Designing a minibinder against a HIT domain protein from Lactobacillus rodentium

The surface of the target that this binder covers is mostly greasy, with charged and polar residues around it. It is built from the strand at the start of the chain, the exposed sides of two helices, a strand near the end of the chain, and the loops beside them. The target is a HIT domain-containing protein from Lactobacillus rodentium, and the binder is an 81-residue minibinder with two strands followed by helices. Everything here, structures and effects alike, is the output of a prediction model; no binding was measured.

Target sequence: MLIIPKEHYQTWFDIPEETQVQLIQLMNKAKQFLDQQYSPRGYQVFSHVGKIAGQKISHTHFHLVPVY

Starting binder sequence: SASSAFAEGLLRFRDPNGNLTVLAIMTAEPFPGKSRRVRRLAQRVEDVAEEALEEGDDADEVAEKVKEPARELKEALEEEQ

Co-folded model of the target and the binder:
């Protein structure tokens, strides 16, 4: 699952703190949905920051990945 | 509060600033009982979303572009229940 800010920011660290809080709230709601629907055993939560860390898209986003 | 839930295979939550979750991707990591078809469709939805972001699309444009492949994924998930 991708959580994407509406506005363009290059990395997570370029996102204003107020927007970061709102993105976290969206992620938590998505997790609640995944818990109810699929009952995963855990999650990976990550964003790629910088090319060496695997960033290939300049519009930052982060991943919520259910693991079973 | 977030609006709209899992419709047409696409999980969309939106805040007052218009931030959006684009996908309820059932990622291909060990999801018991799901076929390669479901996993491939999930990957296709993610690929379409990331290609749209690379082209400079905003979150609303990404959501529109993934709408059809997300619908196909939802139908496949329902068939395999």
């Amino acid at each position: 699952m991708l959580i994407i800010p509406k506005e363009h920011y290059q990395t997570w660290f370029d996102i204003p703190e107020e927007t970061q809080v709102q993105l976290i709230q969206l992620m938590n709601k998505a997790k609640q949905f995944l818990d109810q629907q699929y009952s995963p055993r855990g999650y990976q939560v990550f964003s790629h920051v910088g090319k060496i860390a695997g960033q290939k898209i300049s519009h930052t986003h982060f991943h919520l990945v259910p693991v079973y | 509060s977030a609006s709209s839930a899992f419709a047409e295979g696409l999980l969309r939550f939106r805040d007052p600033n218009g931030n959006l979750t684009v996908l309820a991707i059932m990622t291909a990591e060990p999801f018991p009982g799901k076929s390669r078809r479901v996993r491939r469709l999930a990957q296709r939805v993610e690929d379409v979303a990331e290609e749209a972001l690379e082209e400079g699309d905003d979150a609303d444009e990404v959501a529109e572009k993934v709408k059809e492949p997300a619908r196909e994924l939802k139908e496949a998930l329902e068939e395999e229940q």

In the starting model, the binder's F6, L11 and F13 lie against the target's helices, around L26, K29, A30 and F33. V22 and L53 meet I4 on the target's first strand, and L53 also reaches H59 and H61. M26, F31 and P32 gather near Y38 and Y68. Each mutant below is compared with the current lead, which at first is this starting design.

The first mutant is L23->V/L53->S. The binder's L23, on strand 2, lightly touches the target's M1 and L2, while L53, on helix 1, sits against I4, H59 and H61. The mutant is a poorer predicted binder, and the lead stays as it was. The model finds no dependable placement for either new residue, so there are no new contacts to read. Serine is smaller and more polar than leucine, which probably suits I4 less well, but the two changes came together and can't be separated.

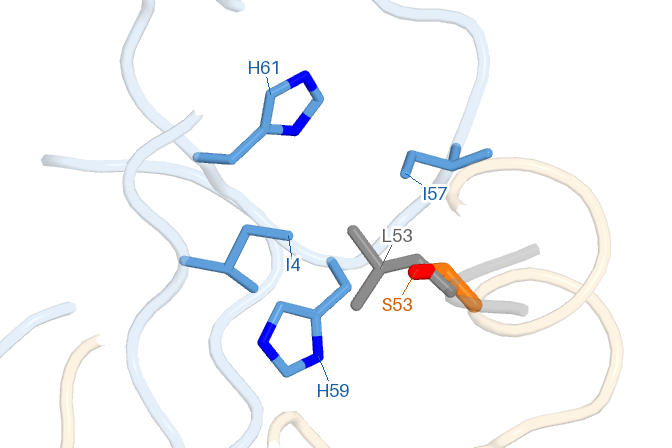
Close-up of L53->S, with the old side chain in gray, the new one in orange and the target's I4, I57, H59 and H61 in blue. Each close-up shows one of several predicted models, with close polar atoms joined by dashes; the text follows the consensus of the predictions, so the two can differ.

Next comes P30->V, in the loop after strand 2. The binder's P30 makes only slight contact with the target's Y68. This mutant comes out ahead in the prediction and becomes the current lead. V30 now rests against M1, Y38 and P66, and its backbone hydrogen-bonds to Y68. A likely reason is that valine's greasy side chain suits these largely greasy neighbors.

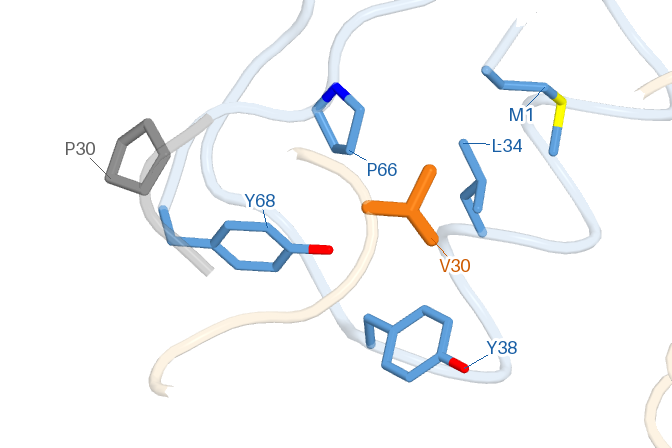
Close-up of P30->V, with the target's M1, L34, Y38, P66 and Y68.

The mutant E46->S/K67->E changes two helix residues. The binder's E46, on helix 1, grazes the target's L2, and K67, on helix 2, has no steady contact. Predicted affinity is about level with the lead, which is kept. S46 still only grazes L2, and E67 still touches nothing steadily. With so little contact before or after, a small effect is unsurprising.

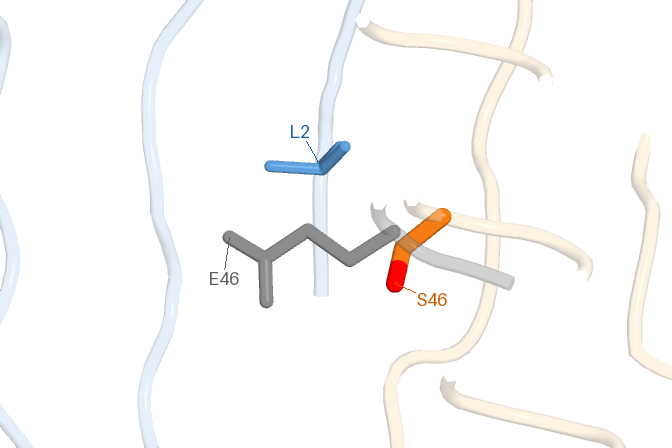
Close-up of E46->S, with the target's L2.

F13->Q swaps a large aromatic residue on strand 1 for a polar one. The binder's F13 lies against the target's L26 and K29. The modelled interface improves, and Q13 is carried forward. The new side chain hydrogen-bonds to Q25 and K29 while keeping its contact with L26. Nearby, L11 gains L26 but loses F33, and T21 and V22 both gain Q22. Glutamine probably does well here because this patch mixes polar and greasy residues.

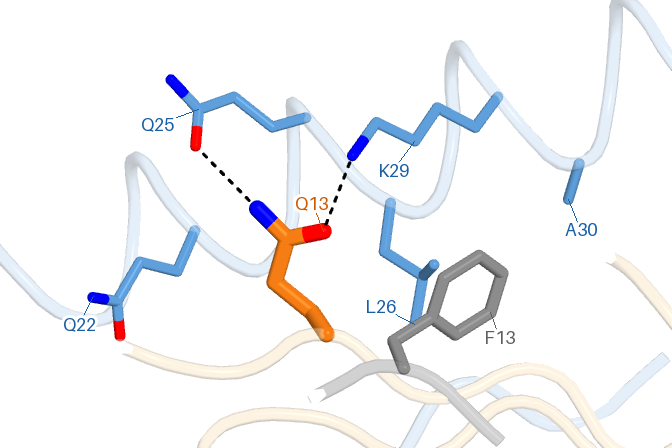
Close-up of F13->Q, with the target's Q22, Q25, L26, K29 and A30.

The mutant E8->D/V22->A makes two side chains smaller. The binder's E8, in a loop, has no steady contact with the target, while V22, on strand 2, touches Q22, L23 and L26. The pair is predicted to strengthen binding, and both changes join the lead. D8 remains without steady contact, and A22 keeps only L23. Elsewhere, Q13 and T21 gain hydrogen bonds to Q22, and V30 gains L34, while L53 loses I57. The smaller alanine may leave more room for the polar contacts around Q22, though the gain belongs to the pair.

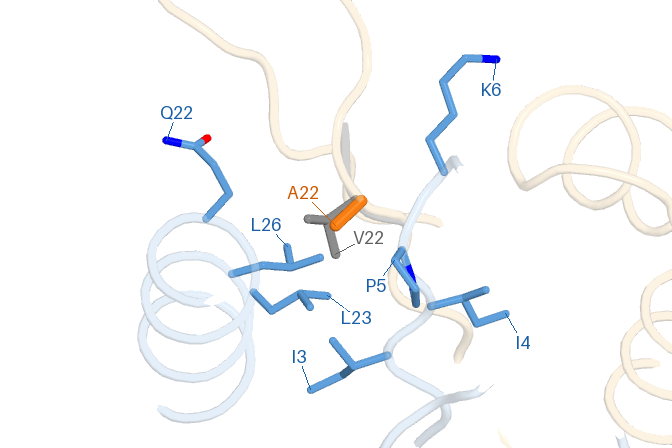
Close-up of V22->A, with the target's I3, I4, P5, K6, Q22, L23 and L26.

In A24->D/L53->I, the first change is on strand 2 and the second on helix 1. The binder's A24 sits against the target's M1 and L26, and L53 against I4 and H59. Predicted affinity falls a long way, and neither change is kept. The model gives no reliable placement for D24 or I53. A charged aspartate is likely a poor match for M1 and L26, but a double mutant can't show how much of the loss is due to I53.

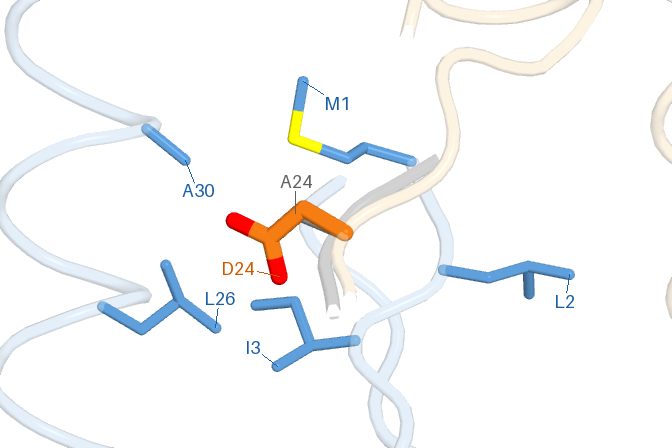
Close-up of A24->D, with the target's M1, L2, I3, L26 and A30.

E46->N returns to helix 1, this time alone. The binder's E46 still only grazes the target's L2. The mutant is a poorer predicted binder, and E46 stays. N46 grazes L2 just as the glutamate did, so the contacts don't explain the loss.

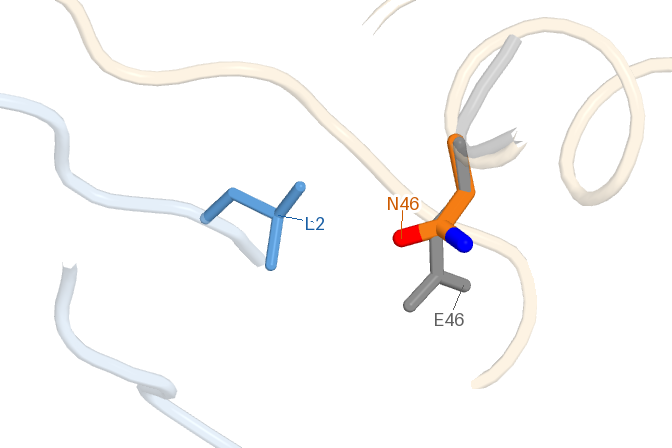
Close-up of E46->N, with the target's L2.

E46->I puts a greasy residue at the same position, where the binder's glutamate has that same light contact with L2. The mutant falls far behind in the prediction, and the lead is unchanged. Yet I46 makes a fuller contact with L2 than E46 does. More greasy contact at one residue doesn't guarantee a better prediction, and the contacts leave this result unexplained.

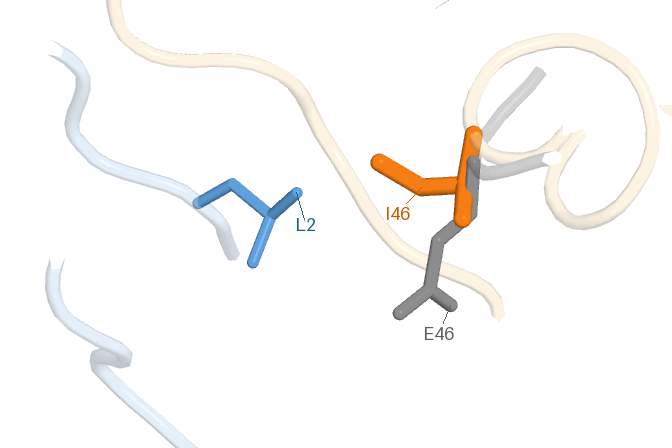
Close-up of E46->I, with the target's L2.

E50->Y sits a little further along helix 1. The binder's E50 leans on the target's I57. The mutant is a better predicted binder, and Y50 enters the lead. It keeps I57, adds L2 and H61, and forms a hydrogen bond to H61. Tyrosine probably suits this spot because it is large and aromatic yet still partly polar, a fit for both greasy and polar neighbors.

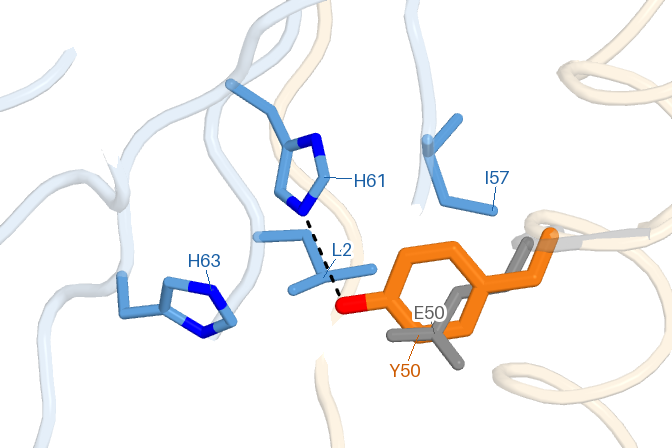
Close-up of E50->Y, with the target's L2, I57, H61 and H63.

The mutant A2->P/A28->P places prolines in two loops. In the current lead, neither of the binder's alanines has steady contact with the target. Predicted affinity rises, and both prolines are carried forward. P2 now touches F33, while P28 still has no steady partner, and V30 loses P66. The larger, greasy P2 side chain may help by meeting F33, but the two changes were not tested apart.

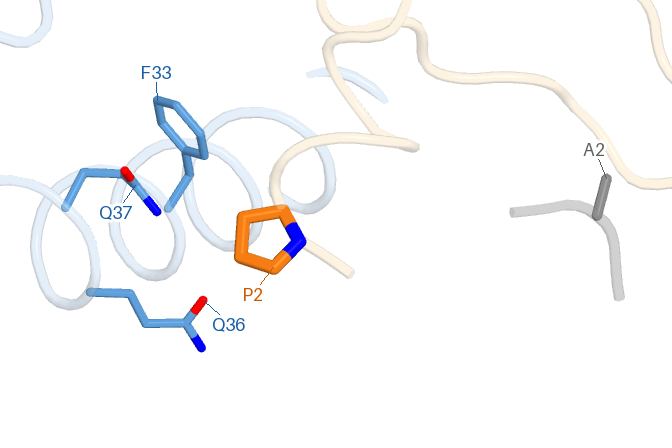
Close-up of A2->P, with the target's F33, Q36 and Q37.

L11->W/V30->Y introduces two bulky aromatics. The binder's L11, on strand 1, touches the target's A30; V30 touches M1 and Y38, and its backbone hydrogen-bonds to Y68. The modelled interface deteriorates badly, and the lead stays put. W11 moves to L26 and K29, while Y30 meets M1 and L34 but gives up Y38 and the backbone bond to Y68. Q13 also loses its hydrogen bonds to Q22, Q25 and K29. The added bulk probably disturbs these neighboring contacts, though which change does more harm is unknown.

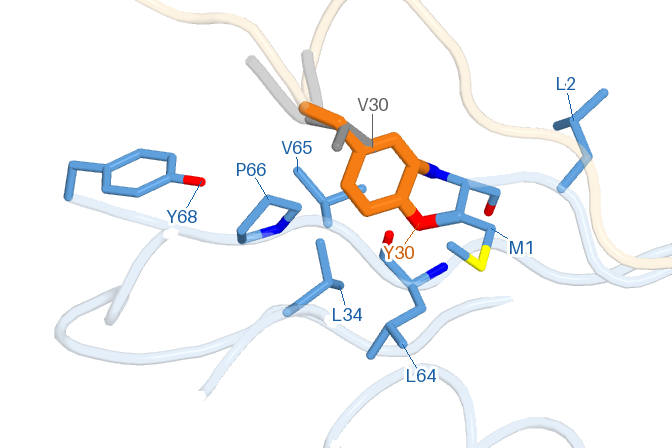
Close-up of V30->Y, with the target's M1, L2, L34, L64, V65, P66 and Y68.

F6->E/L11->E replaces two greasy residues with acids. The binder's F6, in the loop before strand 1, touches the target's F33, and L11 touches A30. The prediction puts this mutant roughly level with the lead, which is retained. E6 has no steady contact, while E11 reaches L26. L20 gains K6, and A24 loses M1. It seems the contacts of F6 and L11 contribute little in this model, at least when both are replaced together.

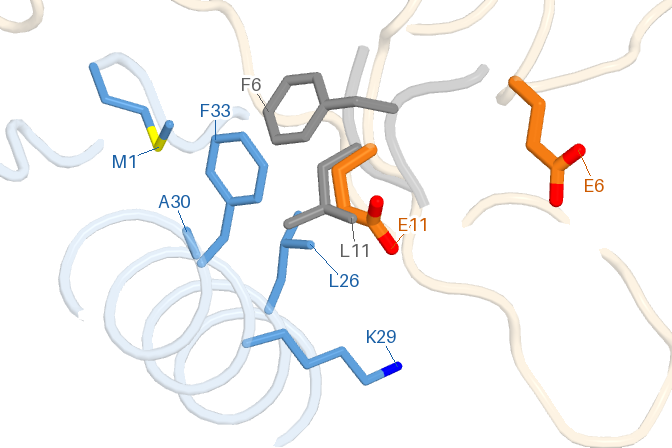
Close-up of L11->E and F6->E, with the target's M1, L26, K29, A30 and F33.

D60->N removes a negative charge from helix 2, where the binder's D60 forms a salt bridge with the target's K6. Predicted affinity hardly moves, and D60 is kept. N60 only brushes K6, though L20 gains contact with that lysine. The loss may be cushioned by D58, a neighboring acid that also pairs with K6 in the lead.

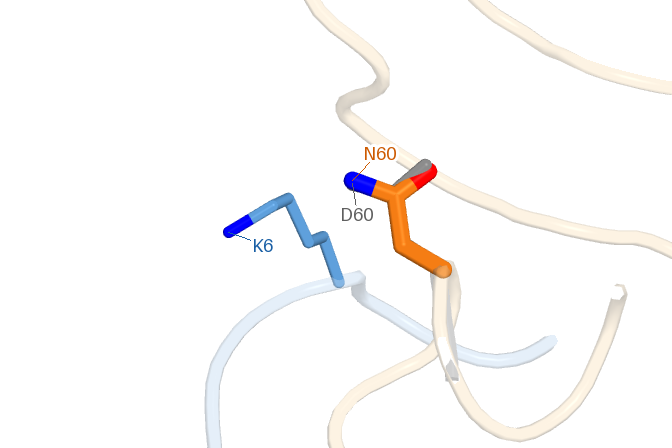
Close-up of D60->N, with the target's K6.

A59->E adds a negative charge beside those two acids. The binder's A59, on helix 2, touches K6 and shares a backbone-to-backbone hydrogen bond with it. The mutant is a far poorer predicted binder, so A59 remains. E59 still touches K6, but that backbone bond is gone, as are the salt bridge from D58 and the contact between L53 and I57. The larger side chain probably disrupts a spot that suits a small one, and its charge doesn't make up for that.

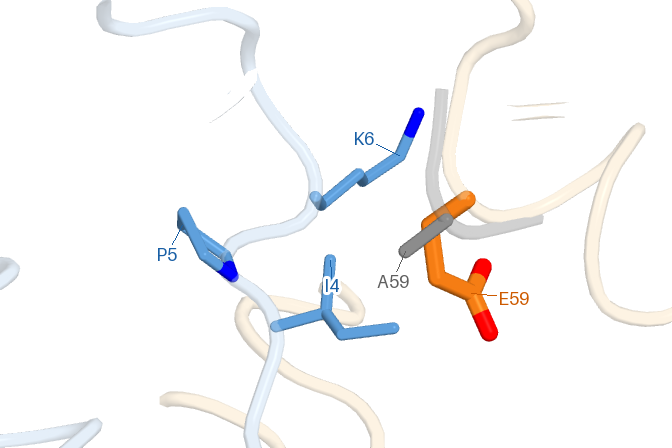
Close-up of A59->E, with the target's I4, P5 and K6.

I25->A/L53->I trims one greasy residue and reshapes another. The binder's I25, on strand 2, touches the target's I4 and shares a backbone-to-backbone hydrogen bond with L2; L53 touches I4, I57 and H59. The pair is predicted to weaken binding greatly, and neither change is kept. A25 holds the backbone bond but loses I4, while I53 keeps all three of L53's partners. The lost greasy contact at I25 is a plausible cause, but the pairing leaves it unproven.

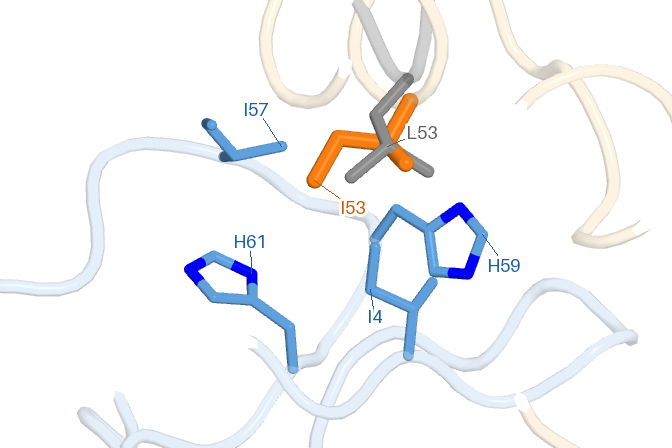
Close-up of L53->I, with the target's I4, I57, H59 and H61.

F6->Y adds a hydroxyl to the binder's F6, which lies against the target's F33. The mutant is on a par with the lead in the prediction, and F6 stays. Y6 keeps the contact with F33. V30 gains P66, while A24 loses M1 and P32 loses Y38. The two side chains are alike in size and both aromatic, which fits the small effect.

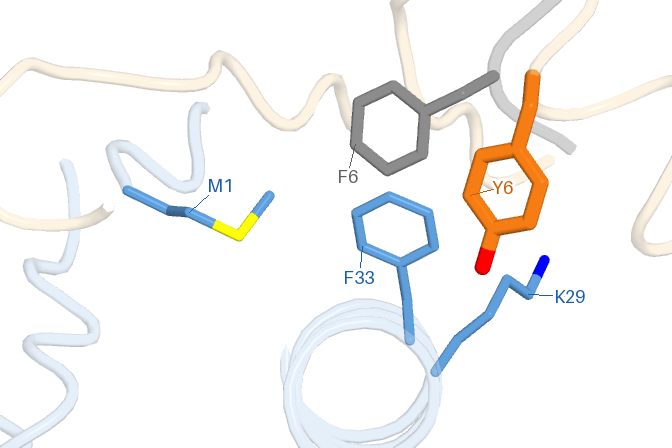
Close-up of F6->Y, with the target's M1, K29 and F33.

P32->S alters the loop beyond V30, where the binder's P32 touches the target's Y38 and Y68. Again there is little to choose between mutant and lead, and P32 is retained. S32 has only a faint contact with Y68. V30 gains P66 but loses M1, and A24 loses M1 too. Much of P32's contact is evidently dispensable in this model.

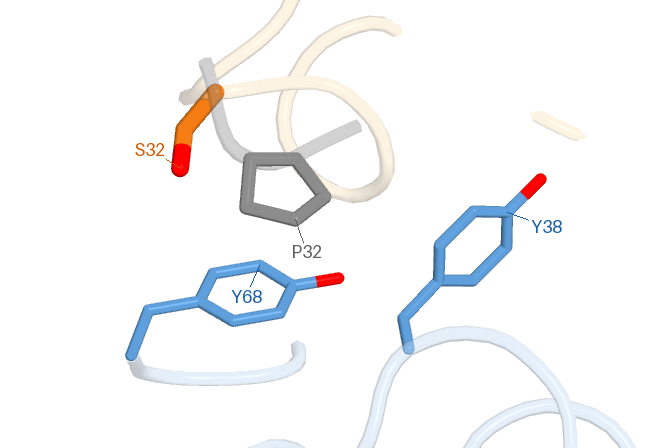
Close-up of P32->S, with the target's Y38 and Y68.

V30->A shortens the binder's V30, which touches the target's M1 and Y38 and whose backbone hydrogen-bonds to Y68. The mutant comes out behind in the prediction, and valine stays. A30 keeps the backbone bond but loses M1 and Y38, and A24 loses M1. The likely reason is that alanine is too small to fill valine's place, so the backbone bond alone isn't enough.

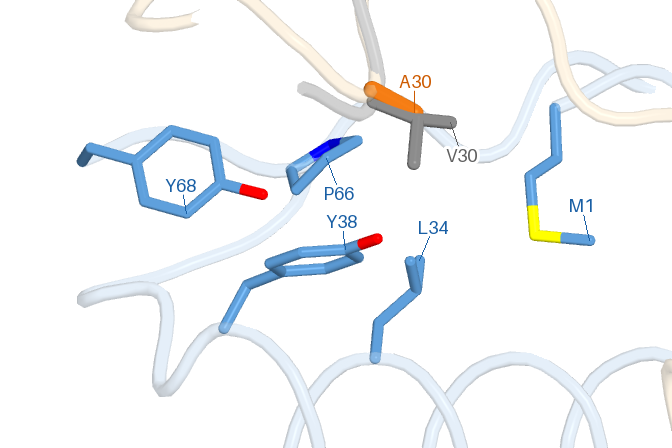
Close-up of V30->A, with the target's M1, L34, Y38, P66 and Y68.

L20->D/A24->V changes a loop residue and a strand 2 residue. The binder's L20 has slight contact with the target's K6, and A24 touches M1 and L26. Predicted affinity drops sharply, and the lead is unchanged. D20 makes fuller contact with K6, and V24 adds I3 to its partners, yet Q13 loses its hydrogen bond to Q22 and L11 loses A30. The larger valine may crowd this part of the interface, but the double change leaves that open.

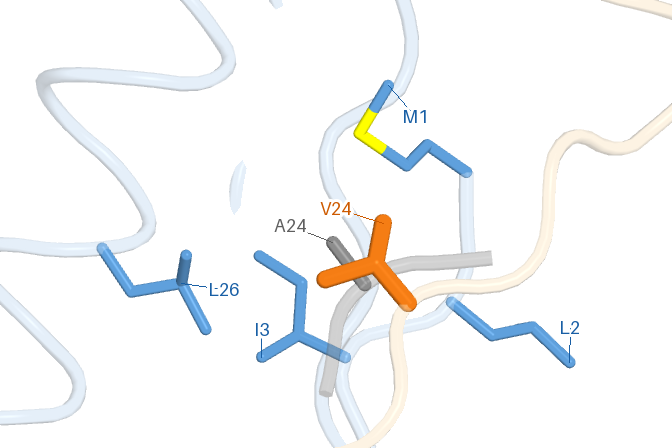
Close-up of A24->V, with the target's M1, L2, I3 and L26.

The overall best design is therefore the lead that carries P2, D8, Q13, A22, P28, V30 and Y50. It is a far better predicted binder than the starting design, and the model is confident of its interface.

Final binder sequence: SPSSAFADGLLRQRDPNGNLTALAIMTPEVFPGKSRRVRRLAQRVEDVAYEALEEGDDADEVAEKVKEPARELKEALEEEQ

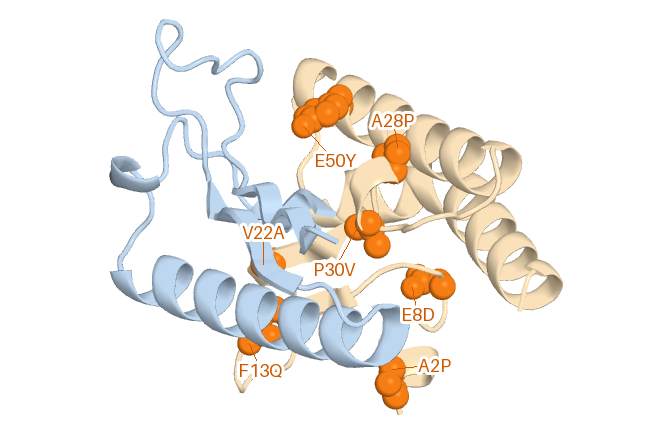
The whole final complex, with the target in pale blue, the binder in pale orange, and the side chains that differ from the start as orange spheres.

What does this target want from a binder? Across its helices, the predictions favor glutamine at position 13, where it hydrogen-bonds to Q22, Q25 and K29 and still touches L26. Alanine at 22 sits well beside it, though it was tested only with E8->D. Proline at 2 meets F33, but its benefit can't be separated from that of P28. Positions 6 and 11 look tolerant: tyrosine at 6 changes little, and so do glutamates at both, though tryptophan at 11 fares badly in company with Y30.

Near the target's M1, Y38 and Y68, position 30 favors a mid-sized greasy side chain and a backbone that can hydrogen-bond. Valine beats both proline and alanine there, and tyrosine fares badly in company with W11. Position 32 accepts serine with little change.

On helix 1, tyrosine at 50 is favored for its contacts with L2, I57 and H61. Position 46 is better left as glutamate than changed to asparagine or isoleucine, for reasons the contacts don't show; serine there, tested with K67->E, is about neutral.

Around the target's K6, the predictions favor a small residue at 59 and advise against glutamate there. Acids at 58 and 60 pair with K6, but the one at 60 can be replaced by asparagine at little cost.

Finally, L20, L23, A24, I25 and L53 are best left alone for now. Every mutant that touches them is predicted to be worse, but always as part of a pair, so the share of each remains uncertain. The cautious reading is to keep strand 2 greasy, with a small residue at 24, and to keep leucine at 53.